Researcher: The target is a DUF2513 domain-containing protein: MKLNEDCVRAVLLDVENEYQFGSFLHLKDFEESQSSKFSKEEIEYTIIRLEEAGFIIATIDWVNARPFYVSVGSLTWKGHEFLDNVRDSKVWSETKVVASKVGSVSLSMLATIASSVITKSLGLN

The site spans strands, a loop and nearby helices. The starting binder is an antibody Fv: VH: EVQLVQSGAEVKKPGSSVKVSCKASGGSFSSSIISWVRQAPGQGLEWMGVINLEYGLINYAQKFQGRVTITADESTSTAYMELSSLRSEDTAVYYCARRLLESKDRGFQYWGQGTLVTVSS VL: NFMLTQPHSVSESPGKTVTISCTRSSGDIIYHAVQWYQQRPGSAPTTVIYEFKKRPSGVPDRFSGSIDSSSNSASLTISGLKTEDEADYYCQSRWDGSPTAVFGGGTKLTVL

The two are predicted to dock like this:
Amino acid sequence: MKLNEDCVRAVLLDVENEYQFGSFLHLKDFEESQSSKFSKEEIEYTIIRLEEAGFIIATIDWVNARPFYVSVGSLTWKGHEFLDNVRDSKVWSETKVVASKVGSVSLSMLATIASSVITKSLGLN
Amino acid sequence: EVQLVQSGAEVKKPGSSVKVSCKASGGSFSSSIISWVRQAPGQGLEWMGVINLEYGLINYAQKFQGRVTITADESTSTAYMELSSLRSEDTAVYYCARRLLESKDRGFQYWGQGTLVTVSS
Amino acid sequence: NFMLTQPHSVSESPGKTVTISCTRSSGDIIYHAVQWYQQRPGSAPTTVIYEFKKRPSGVPDRFSGSIDSSSNSASLTISGLKTEDEADYYCQSRWDGSPTAVFGGGTKLTVL
């Protein structure tokens, strides 16, 4: 299954907007927010990869290598930094254009590209 | 309202099996996580296993692996727990408990009334 | 494997406050939601707290939950104790990465 960078950004925005201390977000919360744009499978896969990559704190319960239940806490420091770079719609659009010219890119590469887009727009070389 | 109604008390002989039912009402049955928990006389709560009905995934406590079978029938909104090779130490009240995934309070569990299973010769 | 340790019993007078602890033996408690169940004699358990501190509709606000990362524990606090609060109380959490649940041993609350 391919990682959808738009779904990455959408999930991170949902976590930032909805997280409260001592609370958990569940897969259904993301579906209610995002189901018009992304499938349940796509959202679930994105959450799993973001936890693995250290962008969010989440607990994934596994049964026979299948996700049984997903519970999401908060953004990590790394998640906040990534989201800060890609939150602006114009920066995000430009980041994706640049990324498409390079081919396949990782989340950390997307963050680097977004930072470069911001730096360029501010006149910092 | 959300309710869980369990089957009636049973008296069983050692070596036999028991199948306890748990009929759920309220909310979507397929959006449920249903757990089975037992309590021996004078003892605490003991987790036996769980089914996620949305995915059809099941997990059993290692102690009961090989003796317990959890199933569900969507057409009757009923979950089942079958415990085989019964012993006297299996004498307990058996509970089902349900989390409703479509609810805003997804971590909240509703409990059935319990089913006494007595294993004696 | 991990354990949830509760005191065997606690007692306190009507109108006072009691706190019941639930200590996780391994793994960080903050990553695995803790539930609290009340069981009156002869009755099924009912949920009084879920996800550390959330109180279900119909549960009095004198029931509250908390966590303490330094002791790796969760607590149930009952203020303004009433005789109807006399019951067994169980905490519950789960394994890291598995839907395997674990209950504490239970605490008998006596209201004197």

Modeller: HC and LC mark its heavy and light chain residues, numbered sequentially along each chain; unmarked residues are the target's. All structures and binding effects here are computed, and only experiments could confirm them.

Researcher: What does HC S103T + LC Y31R do?

Modeller: Predicted affinity increases, and both substitutions enter the parent sequence, our running best. LC R31 trades tyrosine's packing against I57 for a hydrogen bond to the A58 backbone, keeping its backbone bond to T59. HC 103 makes no lasting contact either way, though neighbouring salt bridges rearrange. The new bond may help, but the substitutions' effects cannot be separated.

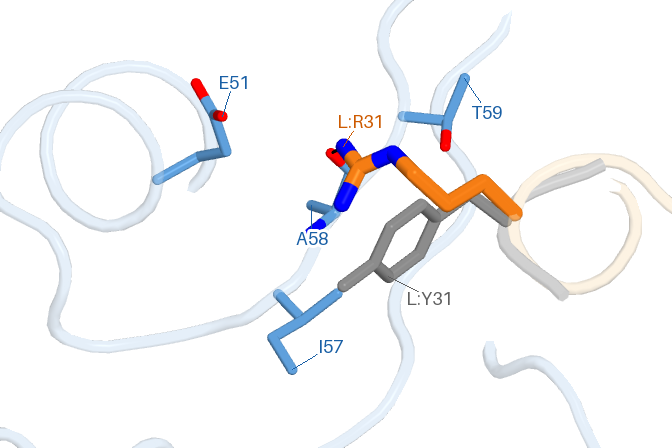
LC Y31R is shown near target E51, I57, A58 and T59, with the old side chain gray, the new orange and target residues blue. In every panel, a dashed line is a polar contact in that particular model; the text counts only contacts that most of the models share.

Researcher: And LC P99M?

Modeller: It comes out far behind in the prediction. The proline rests against D61, V63 and F68, whereas the variant cannot be placed reliably on the target. Proline's rigid ring probably shapes the loop and fits where flexible methionine cannot.

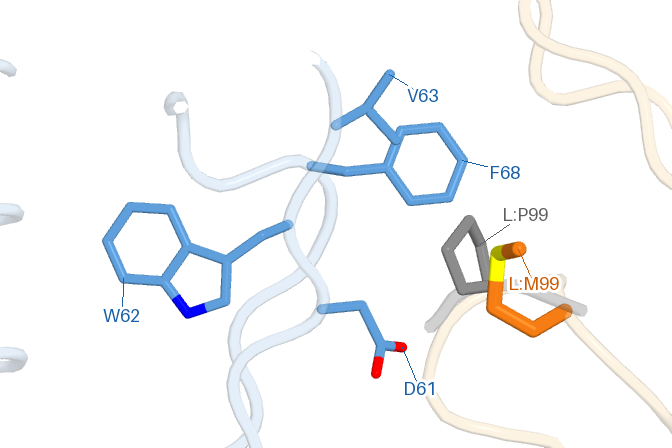
LC P99M is shown with target D61, W62, V63 and F68.

Researcher: What about LC R94Y?

Modeller: Predicted affinity holds about level, so the parent sequence stays. Tyrosine gives up the salt bridge to D61, while the LC S98 backbone gains a hydrogen bond to that residue, possibly compensating.

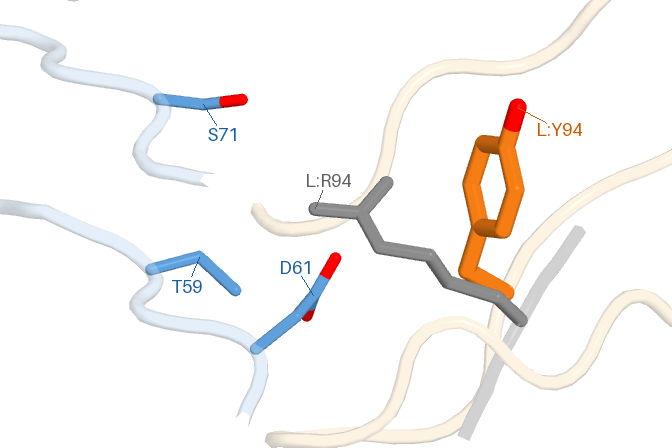
LC R94Y appears beside target T59, D61 and S71.

Researcher: How does HC I33T + HC R106K fare?

Modeller: Predicted affinity decreases sharply. In the parent sequence, HC I33 lies against F68 and Y69, while HC R106 touches H26 and pairs with D29. The variant has no trustworthy modelled complex. Smaller, polar threonine may cover the aromatic rings poorly, but either substitution could be responsible.

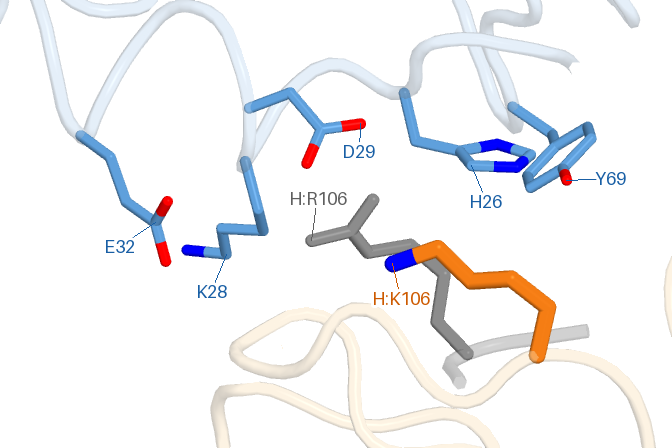
HC R106K is shown with target H26, K28, D29, E32 and Y69.

Researcher: And HC R99Y + LC I30L?

Modeller: The prediction is roughly a tie, and neither is kept. HC Y99 packs against Y69, which arginine only grazes, while LC 30 just brushes F24 with either side chain. The added aromatic contact brings no evident benefit in this pairing.

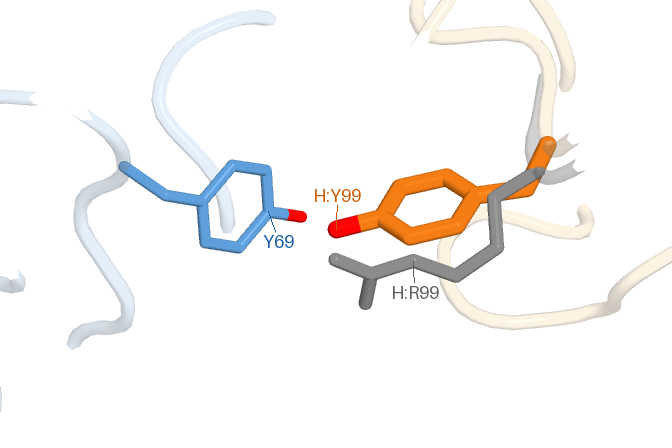
HC R99Y appears beside target Y69.

Researcher: What happens with HC R106H + LC G97M?

Modeller: This variant comes out behind in the prediction. HC H106 retains H26 and adds packing and a hydrogen bond with Y69, but loses the D29 salt bridge. LC M97 keeps its backbone bond to W62 and adds packing there. Elsewhere, HC E54 and HC L101 release K28. The losses around that helix may outweigh the gains.

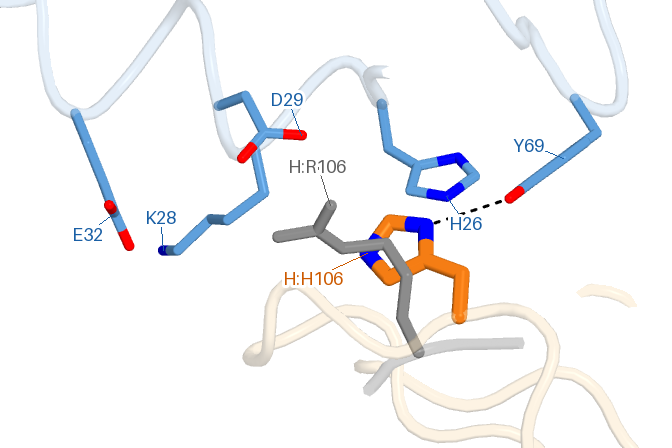
HC R106H is shown among target H26, K28, D29, E32 and Y69.

Researcher: What about HC N52L?

Modeller: There is a large decrease in predicted affinity, and no dependable binding arrangement emerges. Asparagine packs against F68 and hydrogen-bonds to its backbone. Leucine's side chain cannot make that bond, which likely leaves a polar backbone group without a partner.

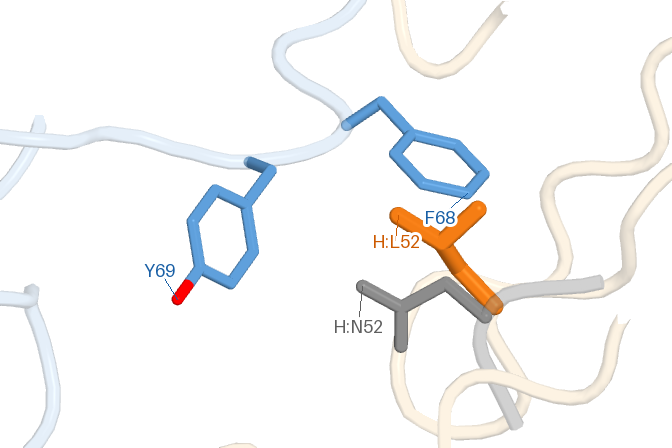
HC N52L, laid onto the parent sequence's pose, is shown with target F68 and Y69.

Researcher: And HC Y55K?

Modeller: It comes out ahead in the prediction and joins the parent sequence. Tyrosine leans on K40 and hydrogen-bonds to E44. Lysine forms a salt bridge with E44, bonds to the P67 backbone and lies against F68. Its positive, flexible tip plausibly suits both the carboxylate and a backbone carbonyl.

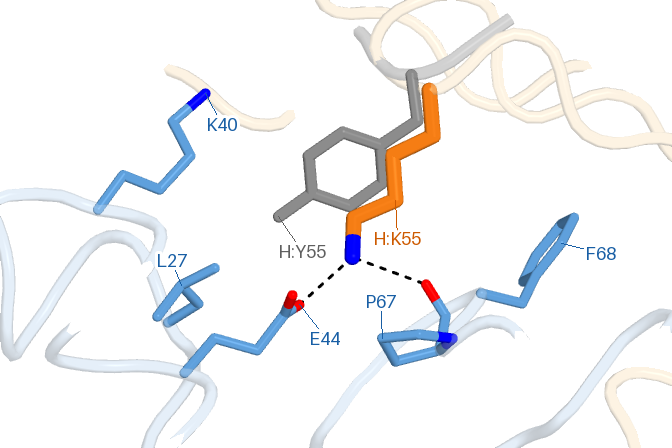
HC Y55K appears with target L27, K40, E44, P67 and F68.

Researcher: What does LC G97N do?

Modeller: Predicted affinity is essentially unchanged, so glycine stays. Both residues bond to W62 backbone to backbone, an interaction that needs no particular side chain.

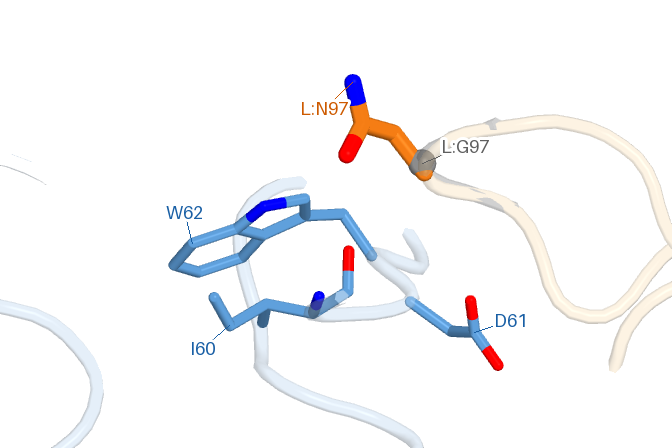
LC G97N is shown beside target I60, D61 and W62.

Researcher: How about HC E54Q + LC H32W?

Modeller: The pair comes out about even in the prediction and is not retained. Neutral HC Q54 loses the salt bridges to K28 and K40, but HC E102 takes up both, perhaps offsetting the loss. LC W32 sits against T59 as histidine does.

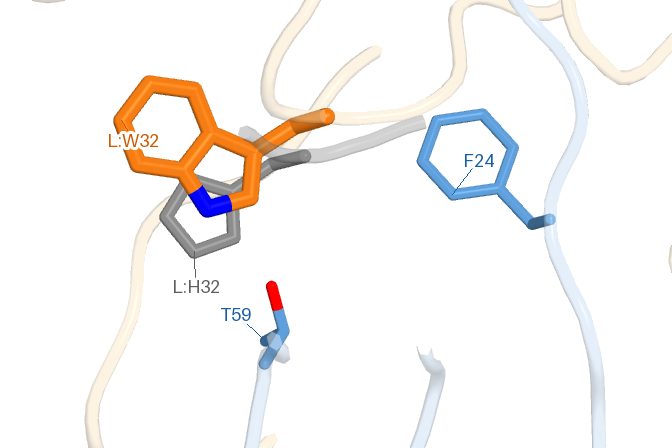
LC H32W appears with target F24 and T59.

Researcher: And HC R99E + LC R94K?

Modeller: Predicted affinity increases, and both are carried forward. Their direct contacts do not explain it: HC 99 still packs against and hydrogen-bonds to Y69, and LC 94 still pairs with D61. Nearby, HC E102 gains a backbone bond to K28, and HC K104 replaces HC R106 as D29's partner. The charge reversal might resettle that loop, but neither substitution is isolated.

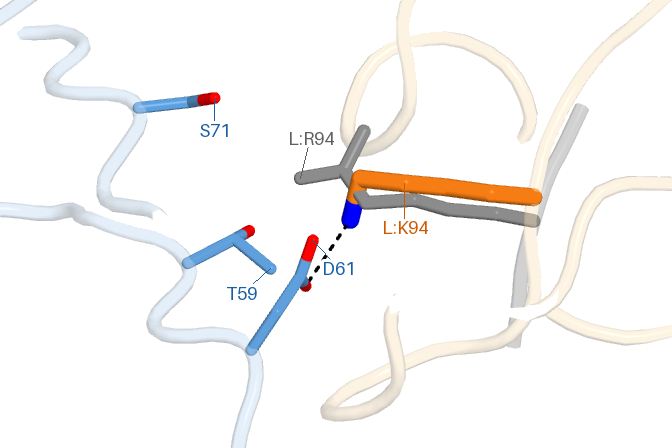
LC R94K is shown with target T59, D61 and S71.

Researcher: What about HC L57I?

Modeller: The prediction hardly moves, and leucine remains. Isoleucine keeps R66 and F68 and also reaches V63, while HC K55 loses its packing against P67 and F68. That looks like an even exchange.

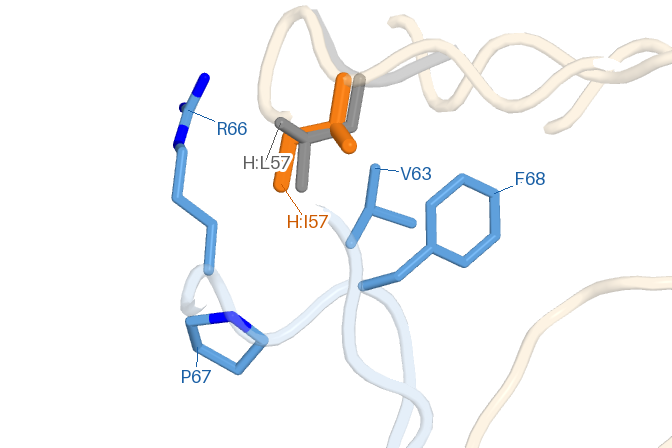
HC L57I appears among target V63, R66, P67 and F68.

Researcher: How does HC I33R + HC N59F compare?

Modeller: It falls behind the parent sequence in the prediction. HC R33 still meets F68 and Y69, and HC F59 still meets V63, but HC E99 loses its hold on Y69. A long, charged arginine may disturb this aromatic patch, though the bulkier phenylalanine could also contribute.

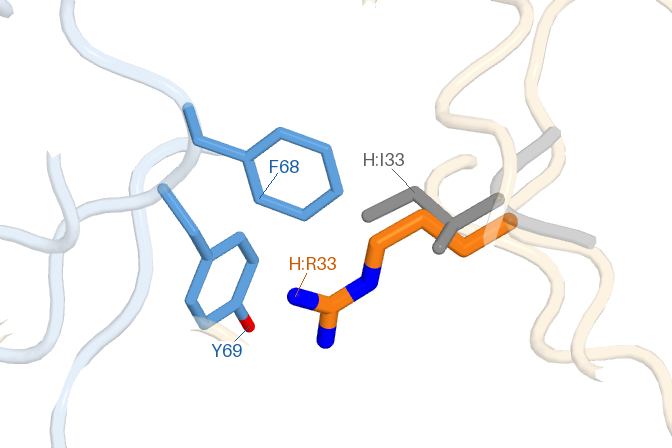
HC I33R is shown beside target F68 and Y69.

Researcher: And HC R106T + LC A33W?

Modeller: Predicted affinity decreases. HC T106 touches H26 and Y69 but lacks arginine's hydrogen bond to Y69. LC W33 keeps alanine's contact with F24 and adds H26, while HC E99 again disengages from Y69. The extra packing may not repay the lost hydrogen bonds.

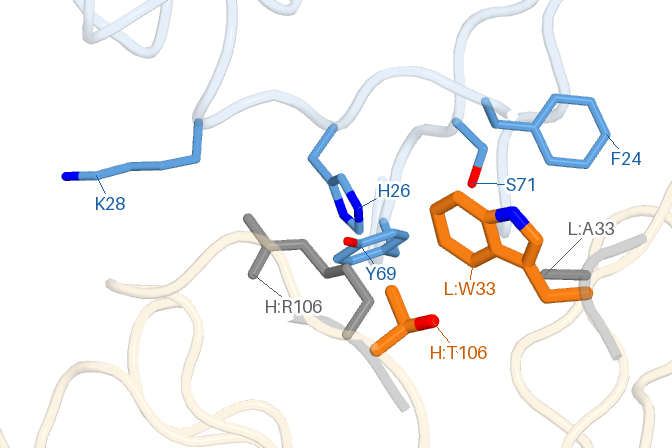
LC A33W and HC R106T appear with target F24, H26, K28, Y69 and S71.

Researcher: Which design is best overall?

Modeller: The one carrying HC Y55K + HC R99E + HC S103T + LC Y31R + LC R94K. It has a confidently modelled interface and comes out far ahead of the start in the prediction: VH: EVQLVQSGAEVKKPGSSVKVSCKASGGSFSSSIISWVRQAPGQGLEWMGVINLEKGLINYAQKFQGRVTITADESTSTAYMELSSLRSEDTAVYYCARELLETKDRGFQYWGQGTLVTVSS VL: NFMLTQPHSVSESPGKTVTISCTRSSGDIIRHAVQWYQQRPGSAPTTVIYEFKKRPSGVPDRFSGSIDSSSNSASLTISGLKTEDEADYYCQSKWDGSPTAVFGGGTKLTVL

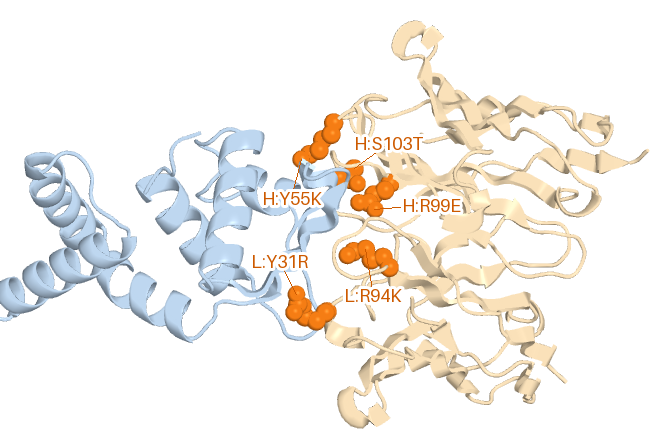
The final complex shows the target in pale blue, the binder in pale orange and the substituted side chains as orange spheres.

Researcher: What does this target want from a binder?

Modeller: The predictions favor nonpolar cover around F68 from HC I33, HC V50, HC L57 and LC P99, with HC N52 bonding to its backbone. Around that core, they favor lysine at HC 55 facing E44. The preferred combination also has HC E99 and HC R106 bonding to Y69, HC K104 facing D29 and E32, LC K94 facing D61, and LC R31 reaching the A58 backbone.

They argue most directly against leucine at HC 52 and methionine at LC 99. Replacing HC I33 or HC R106 also looks unfavorable, though that evidence comes only from paired substitutions. Added packing alone is no assurance of higher predicted affinity.